# A helical minibinder against a DUF1330 domain-containing protein

The binder covers the side of a helix and the neighboring strands of a DUF1330 domain-containing protein from Acidimicrobiales. Leucine, proline, alanine, valine and phenylalanine make the middle of this surface nonpolar, and glutamates line its rim.

Target sequence: MTNSNGSGPDLHVEPTRAQIERLLGAGTEGPVTMLNLLRYKDLADYSKCPELAPEATISGREAYESYSLGVLPILAELGAEVLLFGPCHPTLIGPETEAWDDIALIRYPGVDSFISMTTSEDYLAIGGHRNAALADSRLVPTGAVAP

Starting binder: SYALDKMEEALEVLEELIEEAEEAGDERKVARYRRIYKQAKRFYRMLSKKYREEGLTAEDIELVFIFFRLLRRMLGRSSLIRRFIRRFLS

Here is the predicted structure of the unmutated complex.
């Protein structure tokens, strides 16, 4: 009898300490564009942040919309730019099981701006919606291209 | 600014939707619309402050487009569009 195949379905929603340390250790200066690939849960799971849970159950997509609306003022304050936010079509090259619902490309003035955001009180007040929304994700820092 | 005027109009539409839900006794809708309103108003207040202090950038305007796209999805396209159009015509 085979054991459960692989890891659970919600593997990659938050970074590990090692991943954060690599980002900081790179010493990258200047703008960073963060690539987000997002796959939503059918139903949002607020078990890790019950204080944010709505009275009625909502979808993962609805939870992510709450996160998105809440993060807009933070992005504006930082001078961040949303370069792209929209649906993904089926993955052309990749594992057969890979599927993404949405992509977001957000450019931050720097790695320090991004880290400052994710550790701020304003962000922490609404960041749980993102955790509740996502079944899986990728968050990939990309290099700045000189203008 | 035009962007802030439109955001303020969207907040007024949300207030009307809340009042309608209250009159209908639809407690679920009231709770949902109030959560959306609170988040929308926070963004409006932040951008209003930024506009007064330094003006809005092109990046800020892109965020306003995202804001309206989110509201349309969260509130149902016909409800928001219908009320928004009514504002433009009056």
């Amino acid at each position: 009898m085979t054991n459960s195949n692989g890891s659970g379905p919600d593997l990659h929603v938050e970074p590990t300490r090692a991943q954060i340390e690599r980002l900081l250790g790179a010493g990258t200066e200047g703008p960073v564009t963060m690539l987000n690939l997002l796959r939503y849960k059918d139903l949002a799971d607020y078990s890790k942040c019950p204080e944010l849970a709505p009275e009625a159950t909502i979808s993962g997509r609805e939870a992510y919309e709450s996160y998105s609306l809440g993060v807009l003022p933070i992005l504006a304050e930082l001078g961040a730019e949303v370069l792209l936010f929209g649906p993904c079509h089926p993955t052309l090259i990749g594992p057969e099981t890979e599927a993404w619902d949405d992509i977001a490309l957000i450019r931050y003035p720097g790695v320090d701006s991004f880290i400052s955001m994710t550790t701020s009180e304003d962000y922490l007040a609404i960041g749980g919606h993102r955790n509740a929304a996502l079944a899986d994700s990728r968050l990939v820092p990309t290099g700045a291209v000189a203008p | 600014s035009y962007a802030l005027d439109k955001m303020e109009e969207a907040l007024e539409v949300l207030e009307e939707l809340i009042e309608e839900a209250e009159e209908a006794g639809d407690e679920r809708k009231v709770a949902r619309y109030r959560r959306i309103y609170k988040q929308a108003k926070r963004f409006y207040r932040m951008l209003s402050k930024k506009y007064r202090e330094e003006g809005l950038t092109a990046e800020d305007i892109e965020l306003v487009f995202i804001f309206f796209r989110l509201l349309r999805r969260m509130l149902g396209r016909s409800s928001l569009i219908r009320r928004f159009i009514r504002r433009f015509l009056s």

The 90-residue binder meets the target with its second and third helices. All structures and binding effects here are computed from modelled interfaces, not measured. Each design is made from the running best, initially the starting binder, and compared with it.

## The nonpolar center and its borders

The first design combines F43Y and E59F. Binder Phe43 rests on target Leu72 and Pro73, while binder Glu59 lies against the like-charged target Glu81. The calculation strongly disfavors the pair and finds no reliable binding position. A hydroxyl may be costly in the nonpolar center, or a phenyl ring on the charged rim.

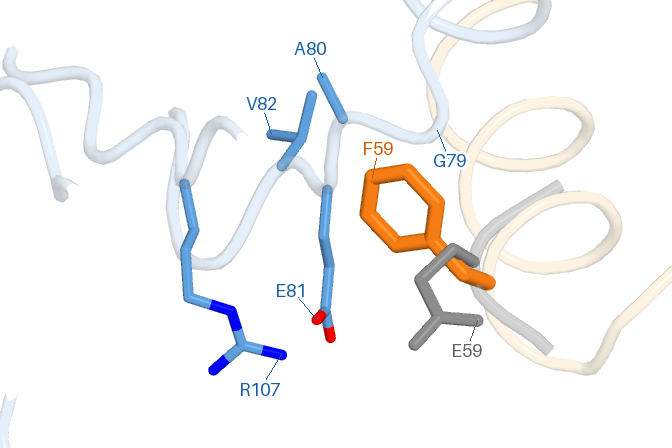
E59F overlaid on the earlier pose near target Glu81 and Val82, with the old side chain gray, the new one orange and target residues blue. The close-ups each come from a single predicted structure, whose polar contacts are dashed; some don't hold up in repeat predictions, and the text doesn't count them.

F43P, L63M and I66L alter Phe43 and two third-helix residues: Leu63, which touches target Leu72, Leu75, Ala76 and Val82, and Ile66, which touches target Leu72, Val82 and Phe85. This design is predicted to bind much more weakly. Of those target partners, Pro43 keeps only Pro73, Met63 keeps only Leu75, and Leu66 loses Phe85. Sparser packing is a likely cause, and proline may also distort the second helix.

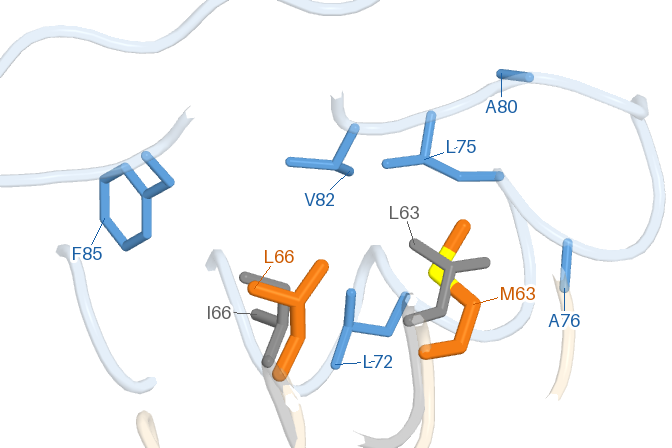
L63M and I66L among target Leu72, Leu75, Val82 and Phe85.

Next come K50Y and M74N. Binder Lys50 hydrogen-bonds to the backbone of target Ala76, and binder Met74 covers target Glu65 and Leu69. The result is heavily disfavored by the calculation. Both new side chains merely graze the target, and the binder shifts, gaining a salt bridge from its Arg42 to target Glu77 but separating its Leu63 from target Leu75. The old residues may have steadied opposite ends of the interface.

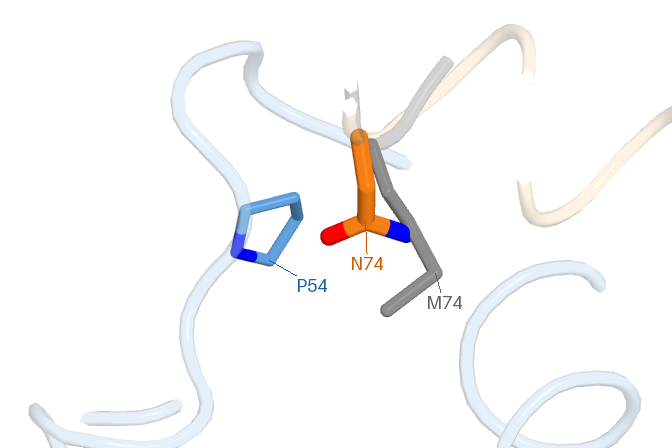
M74N near target Pro54, with the old binder overlaid on the new pose.

F43L and E59Q replace the ring on target Leu72 and Pro73 and the acid beside target Glu81. Predicted binding is far weaker. Both new residues keep those partners, but binder Gln39, Met46 and Leu63 lose their respective contacts with target Ser66, Ala76 and Leu75. Looser seating may outweigh any relief of charge repulsion.

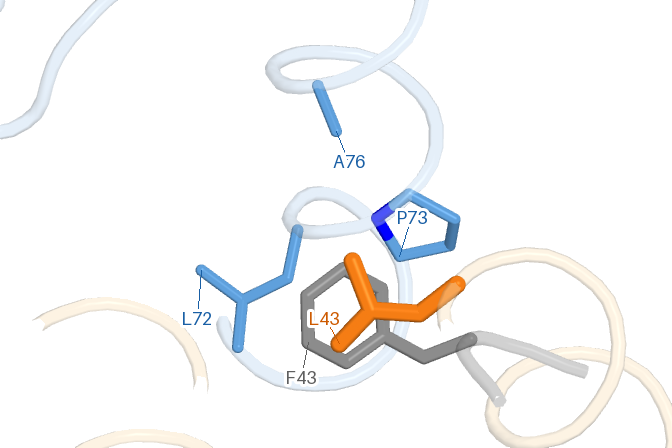
F43L beside target Leu72, Pro73 and Ala76.

R35H, L63K and F67R involve binder Arg35, which leans on target Pro54, the central Leu63, and Phe67, which covers target Leu69 and Leu72. The calculation disfavors them by a wide margin, and no dependable complex emerges. Burying positive charges among the target's leucines is the likeliest problem, though no change is tested alone.

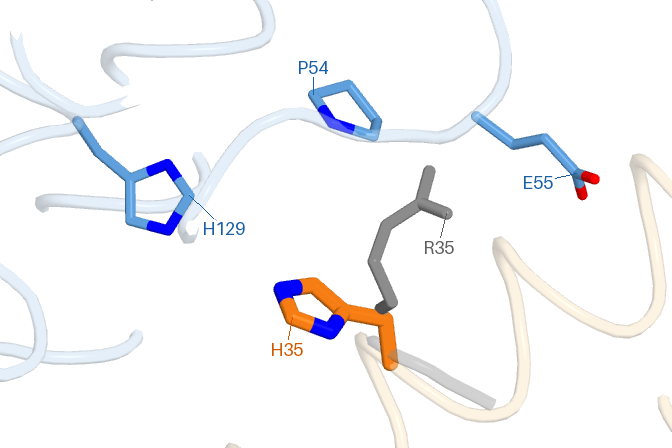
R35H overlaid on the earlier pose near target Pro54, Glu55 and His129.

Q39T and F43I sit one helical turn apart. Binder Gln39 bonds to the backbone of target Ser66 and touches target Leu69, next to Phe43's site on Leu72 and Pro73. Much weaker binding is predicted, with the binder's placement uncertain. These shorter, beta-branched residues may reach the target poorly and suit a helix less well.

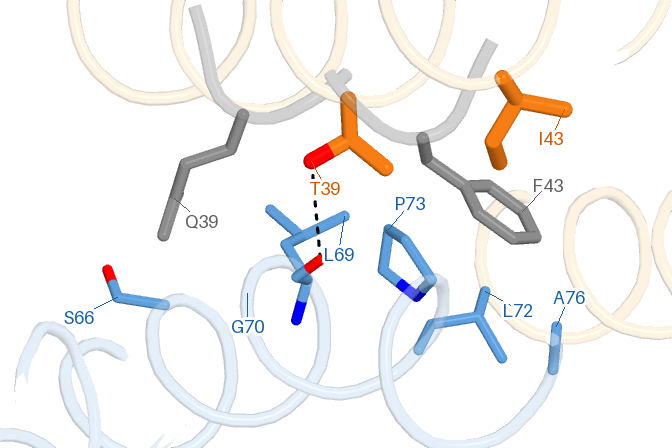
Q39T and F43I along target Ser66, Leu69, Leu72 and Pro73.

Another design carries A31K, M46H and L63S. Binder Ala31 brushes target Glu55, Met46 spans target Pro73, Ala76 and Glu77, and Leu63 sits between the target's helix and strand. The combination is strongly disfavored by the calculation. It has no convincing docked arrangement, plausibly because small, polar serine cannot fill leucine's space.

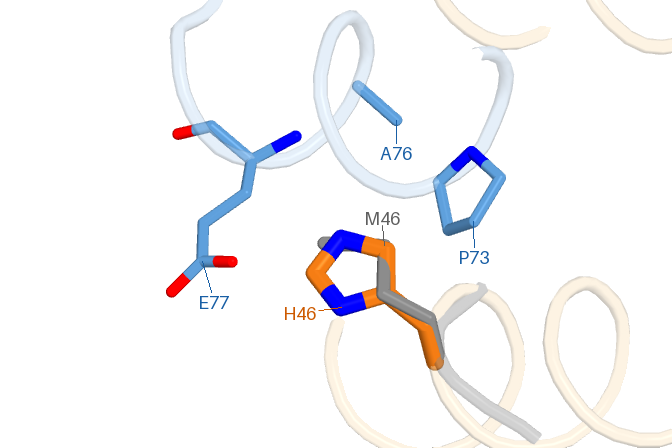
M46H overlaid on the earlier pose beside target Pro73, Ala76 and Glu77.

E59K, L63S and M74Q run along the binder's third helix, where the old residues' target partners include Glu81, Leu75 and Leu69, respectively. The design is expected to bind far more weakly, and the model cannot place it reliably. Lysine should suit the acidic rim, so the loss of nonpolar side chains is the more probable cause.

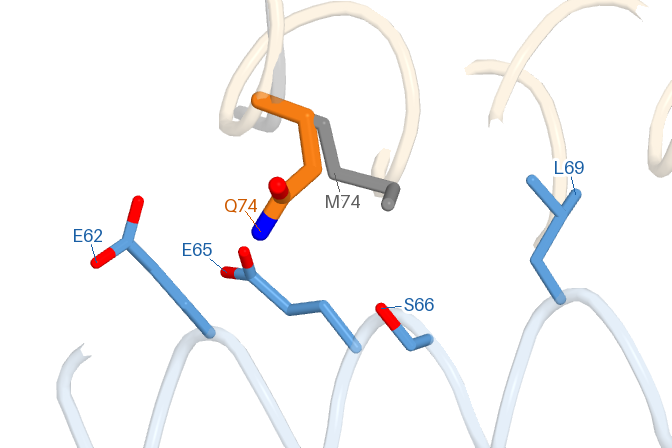
M74Q overlaid on the earlier pose near target Glu65 and Leu69.

F43L, L63Q and R73D replace two binder residues resting on target Leu72, along with Arg73, which forms a salt bridge with target Glu65 close to target Arg61. Computed binding weakens sharply, leaving no well-defined complex. Glutamine brings polarity into the center, and aspartate may repel Glu65, but their effects cannot be separated from that of F43L.

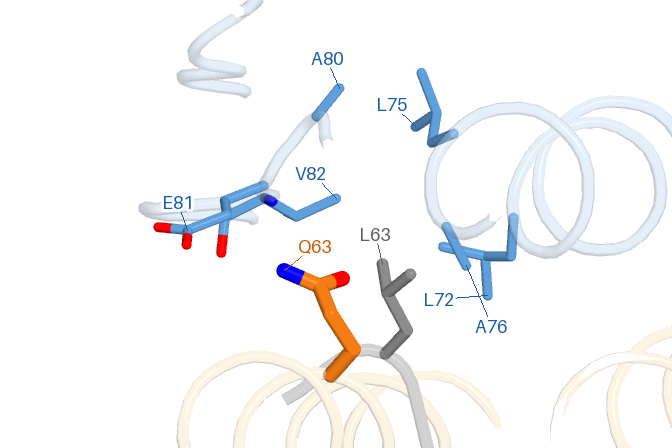
L63Q among target Leu72, Leu75, Ala76 and Val82.

## Along the target helix

A31L, A40S and L47V alter binder residues that only skim target Glu55, Leu69 and Ala76, respectively. The calculation disfavors this design, though less severely than the preceding ones. Leu31 now lies against Glu55, Ser40 stays marginal, and Val47 has no lasting contact. Binder Ile66 and Arg69 come away from target Phe85, and Met46 from target Ala76, which may explain the decline.

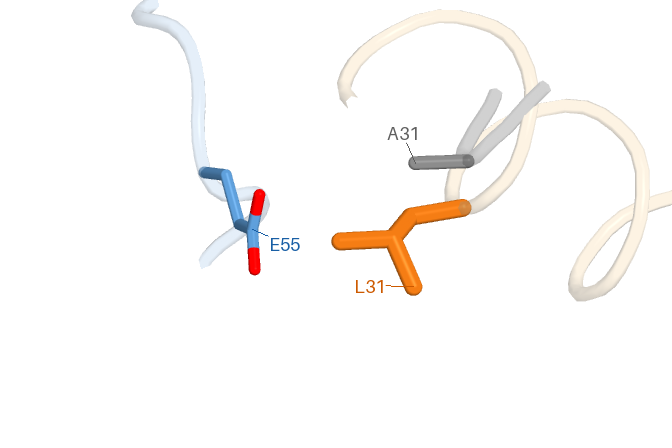
A31L beside target Glu55.

D60N is paired with L70K. Binder Asp60 hardly reaches target Ala76, whereas binder Leu70 nestles against target Glu65, Ser68 and Leu69. The pair is predicted to bind much more weakly and yields no trustworthy pose. Even with a glutamate nearby, lysine probably costs too much to bury here.

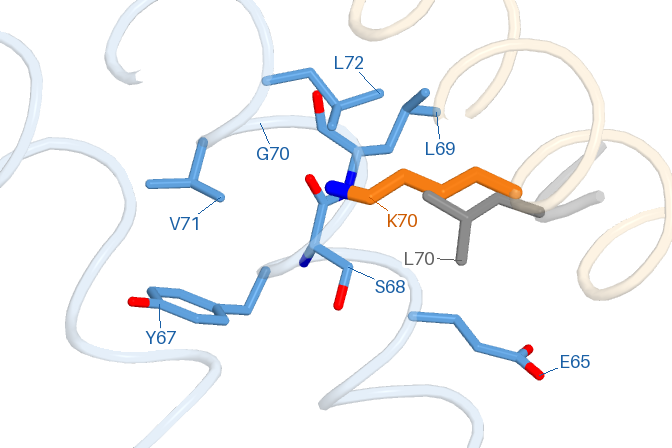
L70K overlaid on the earlier pose near target Glu65, Ser68 and Leu69.

F43Q and F67L exchange the binder rings that together cover target Leu69, Leu72 and Pro73. The calculation comes out heavily against them and settles on no clear binding mode. A polar amide and a smaller hydrocarbon likely cannot replace that broad aromatic surface.

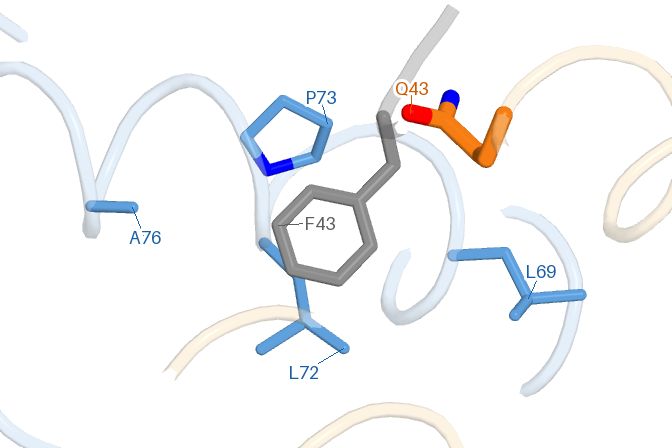
F43Q near target Leu69, Leu72, Pro73 and Ala76.

Q39V and M74R flank target Leu69, with binder Gln39 also bonding to target Ser66 and Met74 touching target Glu65. Predicted binding falls steeply. Val39 meets target Leu69 and Gly70, and Arg74 keeps methionine's partners without forming a salt bridge. The missing hydrogen bond, a partly buried charge and lost packing on target Phe85 could all contribute.

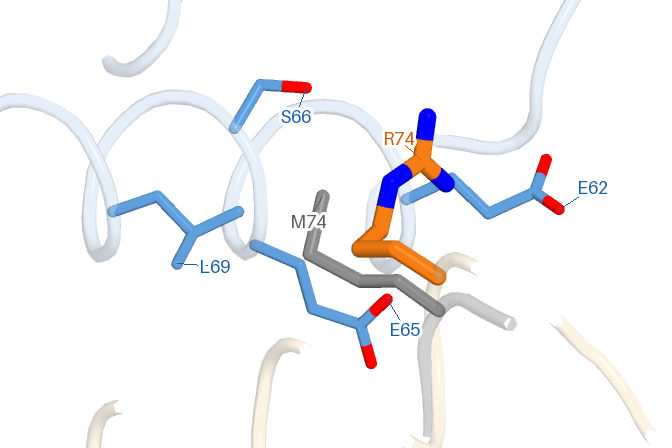
M74R beside target Glu62, Glu65, Ser66 and Leu69.

## The rim around target Glu77 and Glu81

M46H, E59K and E62R come together. Binder Met46 lies across target Pro73, Ala76 and Glu77, binder Glu59 faces target Glu81, and binder Glu62 has no regular partner. This design is predicted to bind more tightly and becomes the running best, carrying all three changes forward.

Lys59 and Arg62 both form salt bridges with target Glu81. Lys59 also bonds to the backbone of target Gly79, and His46 to that of target Pro73. Turning repulsion into attraction probably helps, although no change is isolated. M46H and E59K each appeared earlier alongside L63S, which suggests that losing Leu63 hurt those designs. Packing on target Phe85 is lost here too, so that loss alone need not be decisive.

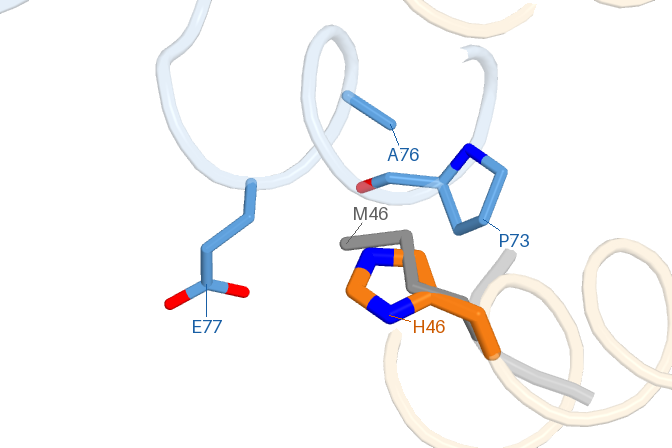
M46H beside target Pro73, Ala76 and Glu77.

## The patch around target Ser66 and His129

Q39Y and R42E alter the second helix. In the running best, Gln39 hydrogen-bonds to target Ser66 and touches target Leu69, while Arg42 has no persistent contact. The pair is favored by the calculation, and both changes join the running best.

Tyr39 lies against target Ser66, Leu69, Gly70 and Ile126 and hydrogen-bonds to target His129. Binder Arg32 also gains a salt bridge with target Glu65. Glu42 stays unengaged, so tyrosine's longer reach is the likelier explanation, though the charge reversal may contribute.

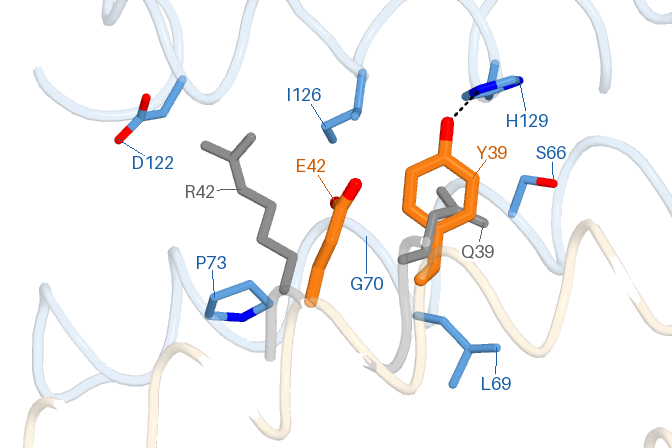
Q39Y and R42E with target Ser66, Leu69, Asp122, Ile126 and His129.

R35Y and F43H replace binder Arg35, now against target Ile58, and Phe43, still on target Leu72 and Pro73. The prediction is for far weaker binding. Tyr35 reaches target Ser66 and Ile126, but His43 loses Leu72, and binder Arg32 gives up its salt bridges with target Glu62 and Glu65. The new contacts apparently cannot repay those losses.

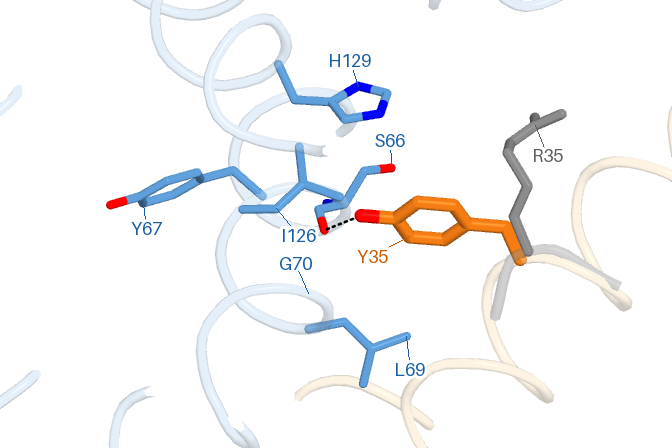
R35Y near target Ser66 and Ile126, with the old binder overlaid on the new pose.

## The whole interface

The best design overall carries Q39Y, R42E, M46H, E59K and E62R. It is predicted to bind more tightly than the starting binder, and its interface is modelled with confidence.

Final binder: SYALDKMEEALEVLEELIEEAEEAGDERKVARYRRIYKYAKEFYRHLSKKYREEGLTAKDIRLVFIFFRLLRRMLGRSSLIRRFIRRFLS

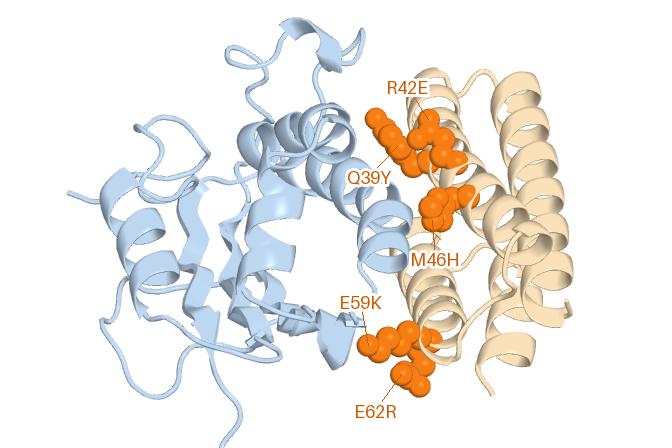
The final complex, with the target pale blue, the binder pale orange and side chains that differ from the start as orange spheres.

The predictions favor a large nonpolar center, with binder Phe43, Leu63, Ile66, Phe67, Leu70 and Met74 covering the target helix around Leu69 and Leu72 and the strand residues Val82 and Phe85. Around it, they favor positive side chains at binder positions 59 and 62 facing target Glu81, and a tyrosine at 39 reaching target Ile126 and His129. Histidine is accommodated at binder position 46, and binder Arg32 and Arg73 pair with further target acids.

The changes to avoid are those that shrink the central side chains or make them polar or charged. Every design that replaces binder Phe43, Leu63, Phe67 or Met74 is strongly disfavored by the calculation, although always in company with other changes. The predicted route to tighter binding is to preserve that center while matching the charges and hydrogen-bonding groups at its edge.